The starting design is a nanobody (VHH) with no reliably predicted way of sitting on its target, the metazoan mitochondrial import inner membrane translocase subunit Tim10. All structures and binding outcomes here are computed, not measured.

Target: MDPLRAQQLAAELEVEMMADMYNRMTSACHRKCVPPHYKEAELSKGESVCLDRCVSKYLDIHERMGKKLTELSMQDEELMKRAQQSSGPV

Starting design: EVKLVESGGGLVQPGGSLRLSCAASGGISFGYTMGWYRQTPGKQRDLVADISSGGSTNYGDSVKGRFTISRDNTKNTVYLQMNSLKPEDTAVYYCARIYYFVVGPFVVTFEYWGQGTQVTVSS

This is the structural model for those sequences.
Amino acid sequence: MDPLRAQQLAAELEVEMMADMYNRMTSACHRKCVPPHYKEAELSKGESVCLDRCVSKYLDIHERMGKKLTELSMQDEELMKRAQQSSGPV
Amino acid sequence: EVKLVESGGGLVQPGGSLRLSCAASGGISFGYTMGWYRQTPGKQRDLVADISSGGSTNYGDSVKGRFTISRDNTKNTVYLQMNSLKPEDTAVYYCARIYYFVVGPFVVTFEYWGQGTQVTVSS
């Protein structure tokens, strides 16, 4: 694969994955912090504080999980190397 | 294009302090873990400190209590305050921006690295 094309694909994938995370985070925090049965034009101070905290914790948890999975993935790396001649990336 | 530029390195006496800065061109506000790593010749890069986009920090054992990582999302900048410096802290310090993407039990990472800044601690 052309190195420039590979770099472009990686950048496009990063943006798509961040958009997906943003949508999932927004849905989770909206459900937690904004009651579904009550409608008002503006967020209350309590709703705003809840949303700020929810967003921060969501991002911290996501990044903590990413670090942990990276650590576990490296422990299994030797098995993946033994399998690398069977096919290309899956 | 993401570009990370480290600054603030130099020569300092043992017990002294330095503050490193890393300016990022591609933004750091959403979803990015920012980190400082260091490398001495012939060795792998070691984690010094990282900070999540939500503000949670993690430190290498040898620097806990002496170094403080922080981020200023309005300036797209991450900092490393280094106090009580020791000769063992001598290294090239690199800034990194990391995004973790988790798919079930699997992770894909997107990493960008700076060029590094030299820190030398000696008499």
């Amino acid at each position: 694969m052309d190195p420039l094309r590979a770099q472009q694909l990686a950048a496009e994938l990063e943006v798509e994955m961040m958009a997906d995370m943003y949508n999932r985070m927004t849905s989770a925090c909206h459900r937690k912090c904004v009651p579904p049965h009550y409608k008002e034009a503006e967020l209350s101070k309590g709703e705003s504080v809840c949303l700020d905290r929810c967003v921060s914790k969501y991002l911290d948890i996501h990044e903590r999980m990413g670090k942990k999975l990276t650590e576990l993935s490296m422990q299994d790396e030797e098995l993946m190397k033994r399998a690398q001649q069977s096919s290309g990336p899956v | 294009e993401v570009k990370l530029v480290e600054s603030g390195g130099g020569l300092v006496q043992p017990g002294g302090s330095l503050r490193l800065s890393c300016a990022a061109s591609g933004g750091i506000s959403f979803g990015y873990t920012m980190g400082w790593y260091r490398q001495t010749p012939g060795k792998q890069r070691d984690l010094v400190a990282d900070i999540s986009s939500g503000g949670s920090t993690n430190y290498g054992d040898s620097v806990k209590g002496r170094f403080t990582i922080s981020r200023d999302n309005t300036k797209n900048t991450v900092y490393l305050q280094m106090n009580s410096l020791k000769p063992e802290d001598t290294a090239v310090y690199y800034c990194a921006r990391i995004y973790y993407f988790v798919v079930g039990p699997f992770v894909v990472t997107f990493e960008y690295w700076g060029q590094g800044t030299q820190v030398t601690v000696s008499s």

Residues are numbered sequentially along each chain, without an antibody numbering scheme. Each step changes the reference, meaning the best design so far, and is compared with it.

## Step 1: S53->A/F110->W

Binder S53 lies in CDR2 and F110 in CDR3, neither with dependable contacts. If these changes go ahead, the reference is predicted to remain the better binder. The variant also lacks a settled pose, so contacts cannot explain the loss.

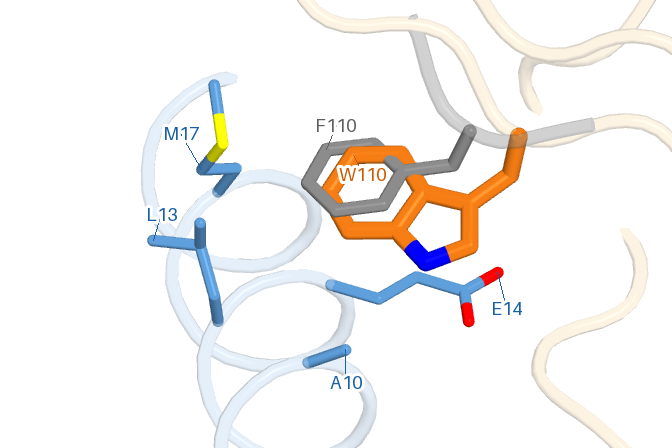
F110->W near target A10, L13, E14 and M17, with the old side chain gray, the new one orange and target residues blue. Dashes in these pictures mark polar contacts in a single prediction; the discussion ignores those that don't recur across predictions.

## Step 2: I28->P/Y99->P

Prolines replace I28 in CDR1 and Y99 in CDR3, whose partners are unknown. In this variant, the binder's predicted hold is weaker. No clear pose emerges. Proline restricts the backbone and removes an amide hydrogen, which may suit either loop poorly.

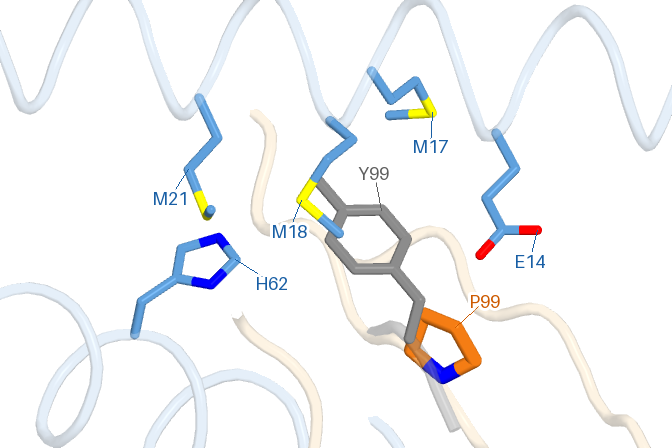
Y99->P with target E14, M17, M18, M21 and H62.

## Step 3: Y99->H/Y100->L

Two CDR3 tyrosines without assignable contacts give way to a smaller ring and an aliphatic chain. Against the reference, the pair likely ties on predicted binding. Placement remains uncertain, so the tie says little about either position, and the starting design stays.

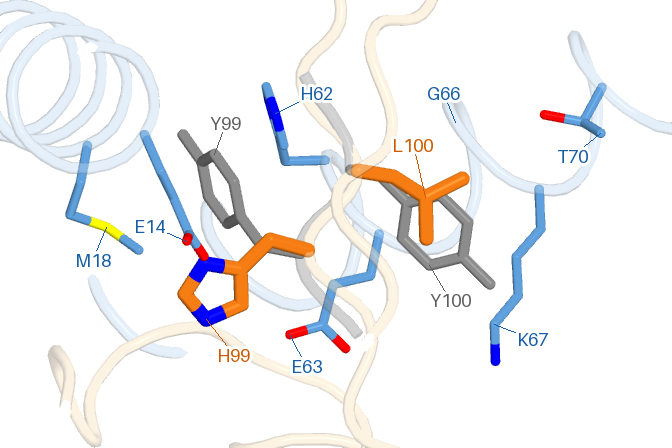
Y99->H/Y100->L with target M18, H62, G66, K67 and T70.

## Step 4: Y100->Q/V107->Y

CDR3, still without a defined footing, loses a ring at 100 and gains one at 107. The computed outcome is negative for binding. There is no trustworthy pose to show why.

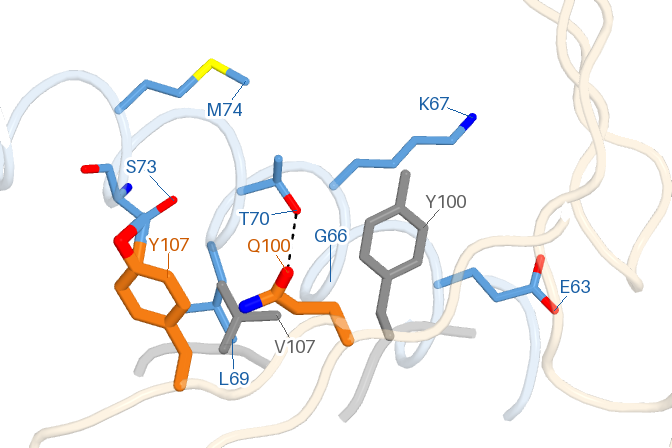
Y100->Q/V107->Y with target G66, K67, L69, T70 and S73.

## Step 5: S52->T/G54->P

Two small CDR2 residues with no established partners become more constrained ones. In the prediction, this appears to improve binding greatly, and the variant becomes the reference.

The binder now settles against the target's helices. Its T52 hydrogen-bonds to target D60 and rests against E63, while its P54 lies on target S56, L59 and D60. Threonine keeps a hydroxyl and adds a methyl; proline supplies a rigid nonpolar ring. Together they probably shape the loop to fit, though their shares cannot be separated.

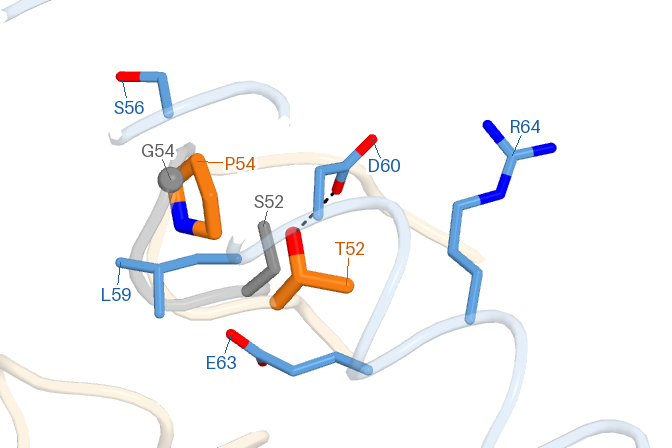
S52->T/G54->P with target S56, L59, D60, E63 and R64.

## Step 6: P54->S/Y99->V

Binder P54 covers target S56, L59 and D60, and binder Y99 meets target M18 and M21. If both are replaced, the reference is expected to stay ahead.

S54 hydrogen-bonds to target D60, but binder T52 loses its own bond there. V99 only grazes target E14 and M18, although binder I28 and F101 pick up methionine contacts. Less nonpolar coverage at either changed site could explain the loss.

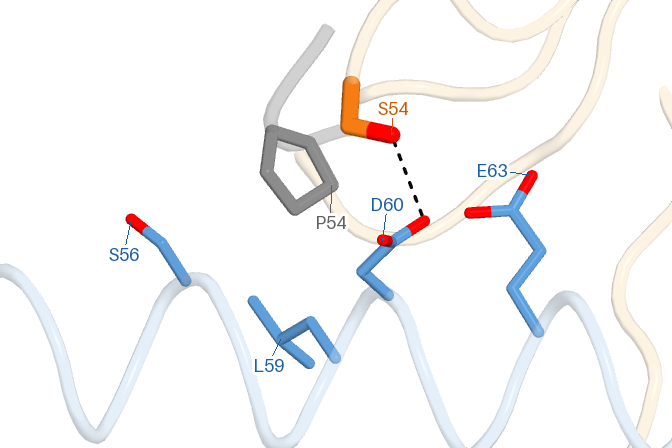
P54->S with target S56, L59, D60 and E63.

## Step 7: T52->Y/F110->A

Binder T52 bonds to target D60, while binder F110 lies across target A10, L13, E14 and M17. In this variant, the modelled hold is far weaker, and the pose is no longer dependable. Tyrosine may be too bulky for threonine's place, with the removal of the phenyl ring at 110 possibly contributing.

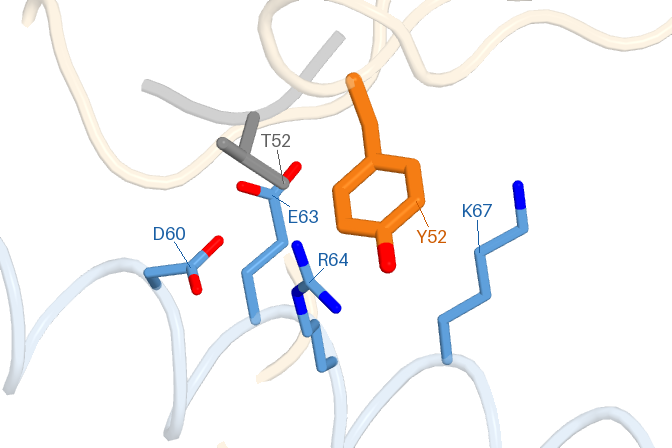
T52->Y with target D60, E63, R64 and K67.

## Step 8: D50->Q/F101->L

D50 in CDR2 forms a salt bridge with target K67, and F101 in CDR3 touches target M17. Against the reference, the pair likely loses heavily on predicted binding. No reliable pose survives. Neutral glutamine cannot replace the charge pairing, a plausible cause, but leucine's effect is not isolated.

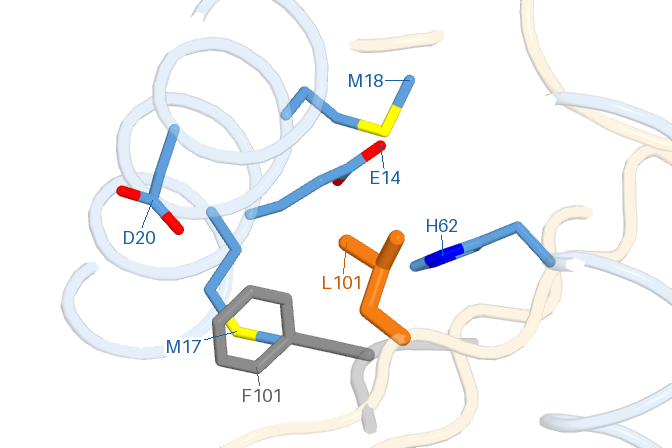
F101->L with target E14, M17, M18, D20 and H62.

## Step 9: T52->G/Y100->S

Both side chains are cut back: binder T52 engages target D60 and E63, and binder Y100 covers target G66, K67 and T70. Computed against the reference, the outcome is negative for binding.

The pose shifts. G52 scarcely reaches target E63, S100 hydrogen-bonds to target T70, and binder Y99 leaves target M18 and M21. The new bonds apparently do not repay the lost anchoring.

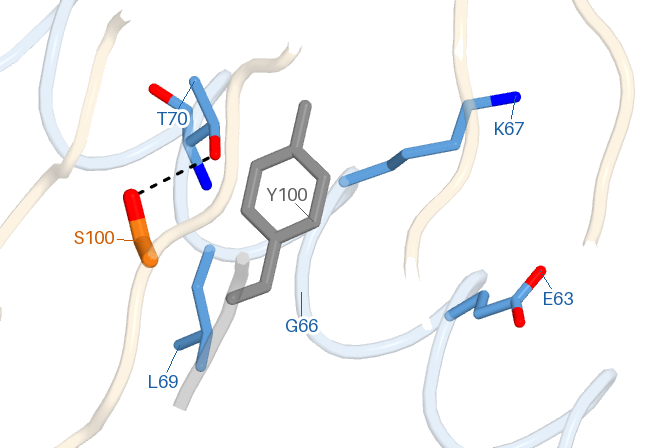
Y100->S with target E63, G66, K67, L69 and T70.

## Step 10: N58->D/R97->Y

N58 in CDR2 just brushes target K67, and R97 in CDR3 forms a salt bridge with target E14. The changes appear to improve modelled binding, and both enter the reference.

D58 now makes a salt bridge with target K67. Y97 has no steady target contact, but binder V108 gains one with target M17. A second carboxylate at the lysine may outweigh the lost arginine bridge and hydrogen bonds lost elsewhere, or Y97 may help indirectly by shaping CDR3.

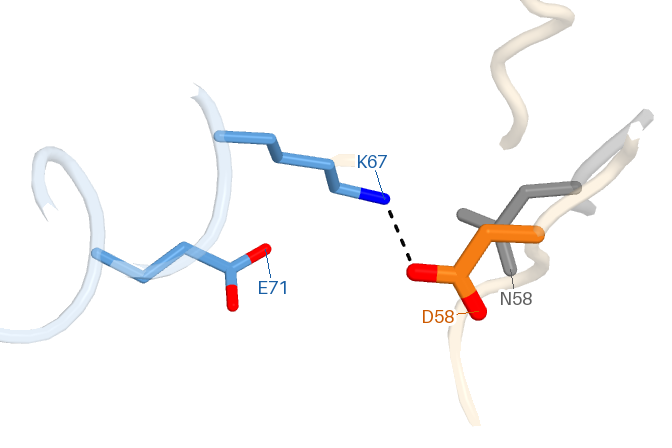
N58->D with target K67 and E71.

## Step 11: S56->E/V107->H

The binder's S56, in CDR2, lightly touches target D60 and R64; its V107 sits against target G66 and L69. If these changes go ahead, the reference is predicted to be much the better binder.

E56 pairs with target R64, and H107 lies on target L69, T70 and S73. However, binder T52 loses its bond to target D60, binder P54 leaves target S56, and binder F30 leaves target M25. A new salt bridge seems poor compensation when the surrounding fit is disturbed.

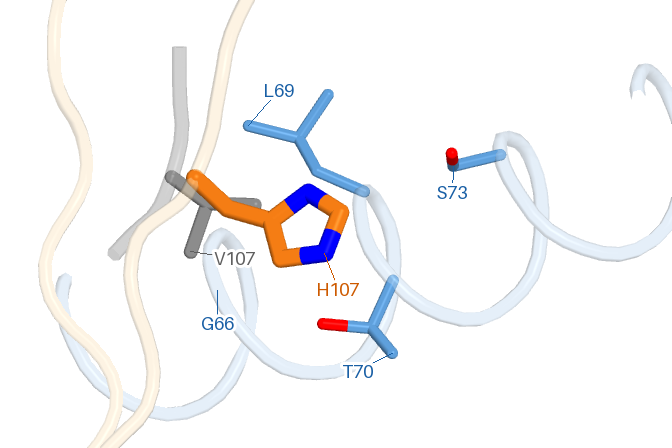
V107->H with target G66, L69, T70 and S73.

## Step 12: P54->G/Y100->S

Binder P54 rests on target S56, L59 and D60. Binder Y100 covers target G66 and K67 and bonds through its backbone to H62. In this variant, the predicted hold is far weaker.

G54 makes only glancing contacts, and S100 keeps just the backbone bond. Binder V102 and V107 also lose some packing. Removing both rings probably loosens two loops along the same helix.

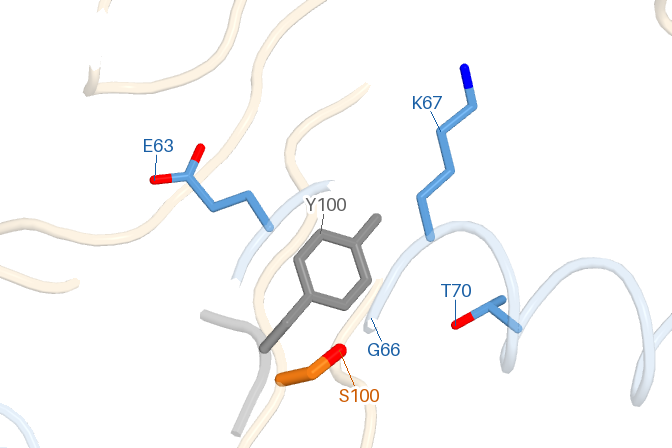
Y100->S with target E63, G66, K67 and T70.

## Step 13: I28->F/Y100->S

Binder I28 touches target M18, and binder Y100 again starts on target G66 and K67. Against the reference, the pair likely loses on computed binding.

F28 spreads over target E14, V15 and M18. S100 bonds to target T70 but no longer covers K67. Serine at 100 has now lost alongside three different changes, which suggests that a hydrogen bond does not replace tyrosine's bulk.

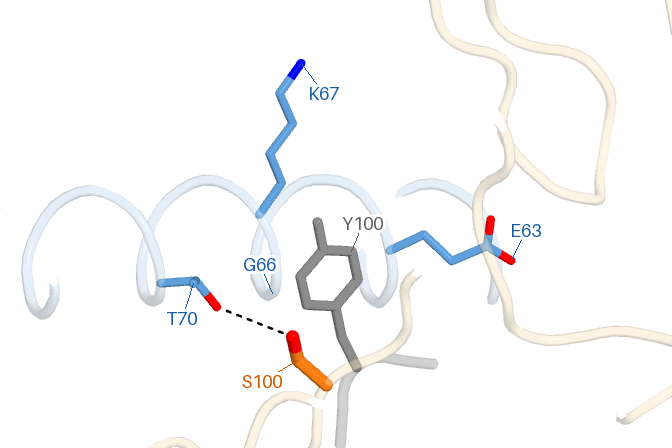
Y100->S beside target E63, G66, K67 and T70.

## Step 14: D58->S/Y100->E

Both binder residues meet target K67, D58 by charge pairing and Y100 by packing. The computed outcome is strongly negative for binding, leaving no credible pose. An acid at 100 apparently cannot stand in for both the acid at 58 and the lost ring; repulsion from nearby target E63 may contribute.

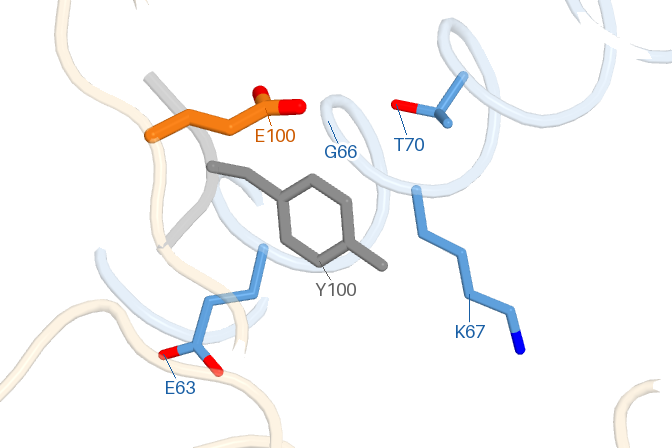
Y100->E laid onto the earlier design's pose, with target E63, G66, K67 and T70.

## Step 15: P54->G/V102->I

Binder P54 lies on target S56, L59 and D60, while V102 in CDR3 nestles against target H62, M65 and L69. The pair appears to impair predicted binding.

G54 hardly reaches target D60. I102 adds contact with target G66 but loses valine's backbone bond to H62. Either could matter, though every variant giving up P54 has fared worse.

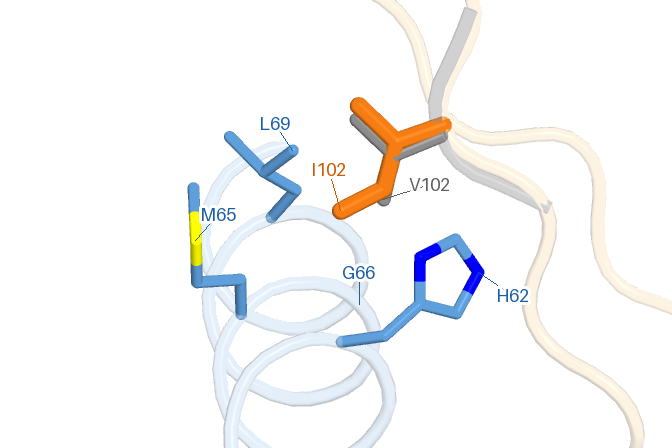
V102->I with target H62, M65, G66 and L69.

## Step 16: Y32->N/F110->T

Y32 in CDR1 skims target E63, and binder F110 lies against target L13, E14 and M17. If these changes go ahead, the reference is expected to be roughly matched, so it stays.

N32 still skims target E63, while T110 retains only a faint touch on target E14. The phenyl ring's packing therefore seems to contribute less than its extent suggests.

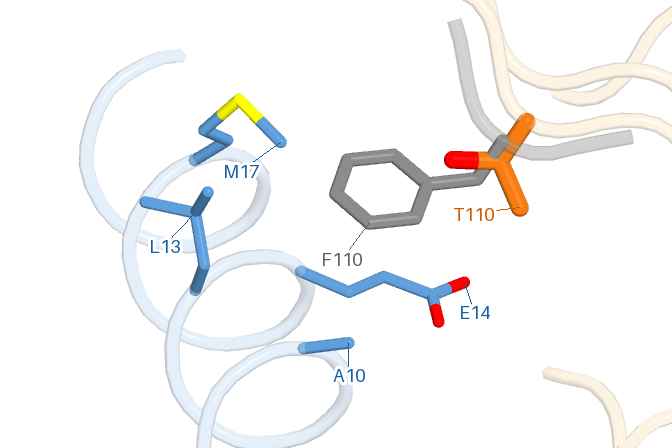
F110->T with target A10, L13, E14 and M17.

## Step 17: F30->W/F101->H

F30 in CDR1 contacts target M18, M21, Y22, M25 and L59; binder F101 contacts target M17, M18 and M21. In this variant, the predicted hold is stronger, and both changes are kept.

W30 rests on target Y22 and L59. H101 touches target M17 and D20 and hydrogen-bonds to the M17 backbone, as binder Y99 now also does. Binder T33 regains a backbone bond to target E63. Histidine offers polar atoms that phenylalanine lacks, so better hydrogen bonding may offset narrower packing, though neither change is tested alone.

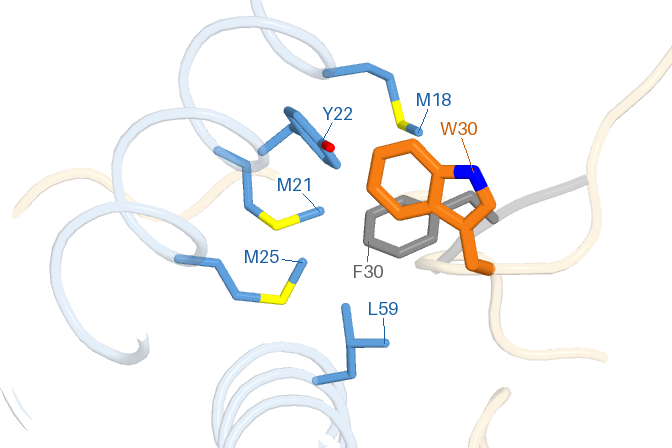
F30->W with target M18, M21, Y22, M25 and L59.

## Step 18: Y99->H/V108->Y

Binder Y99 bonds to the target M17 backbone and touches M17, M18 and H62; V108 in CDR3 also meets M17. Against the reference, the pair likely loses on predicted binding.

H99 lies on target M18 and M21 without that bond, and Y108 finds no additional partner. Histidine may be too short to reach where the tyrosine hydroxyl does.

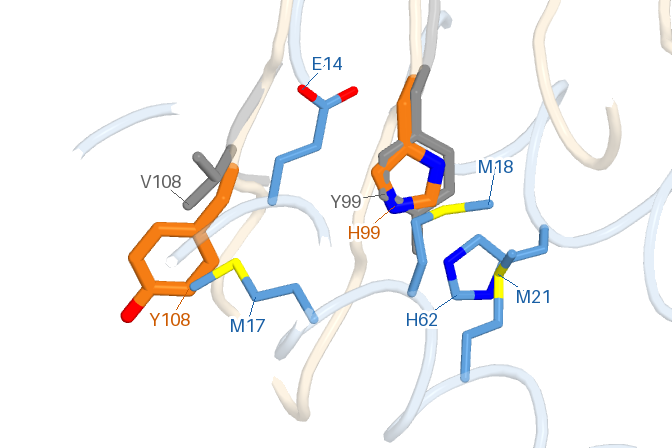
Y99->H/V108->Y with target E14, M17, M18, M21 and H62.

## What the target asks of a binder

The best design carries S52->T/G54->P, N58->D/R97->Y and F30->W/F101->H. It is predicted to bind far better than the start, with moderate confidence in its interface.

Final design: EVKLVESGGGLVQPGGSLRLSCAASGGISWGYTMGWYRQTPGKQRDLVADITSPGSTDYGDSVKGRFTISRDNTKNTVYLQMNSLKPEDTAVYYCAYIYYHVVGPFVVTFEYWGQGTQVTVSS

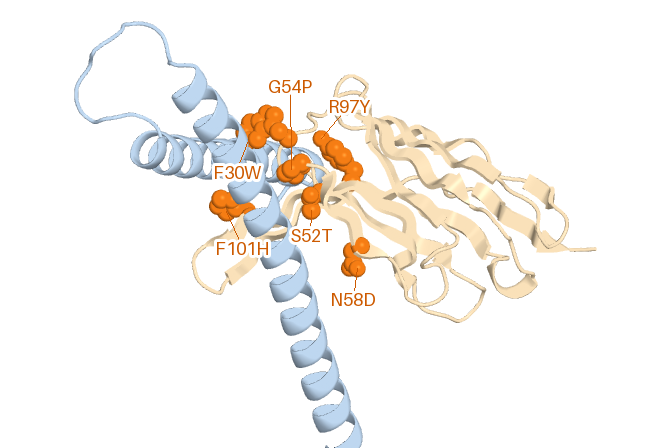
The whole final complex, with the target pale blue, the binder pale orange and side chains that differ from the start as orange spheres.

The predictions favor a compact, stiff CDR2 against the target helix spanning S56 to T70. Binder T52 supplies a small hydrogen-bonding side chain for target D60, and binder P54 a rigid ring beside target L59. Acids at binder 50 and 58 meet target K67, with D50 also reaching R64. Along the same helix, the favored CDR3 has a bulky tyrosine at 100 over target G66 and K67, and small nonpolar valines at 102 and 107 against target L69.

Around target M17, M18 and Y22, the predictions favor rings that carry polar groups: binder W30 for packing, and Y99 and H101 for both packing and bonds to the target backbone. Binder Y32 and F110 look more tolerant of change.

Because changes come in pairs, these preferences remain inferences. The predictions argue against glycine or tyrosine at binder 52, giving up proline at 54, serine or glutamate at 100, removing the acids facing target K67, and adding a contact at the expense of the CDR2 fit.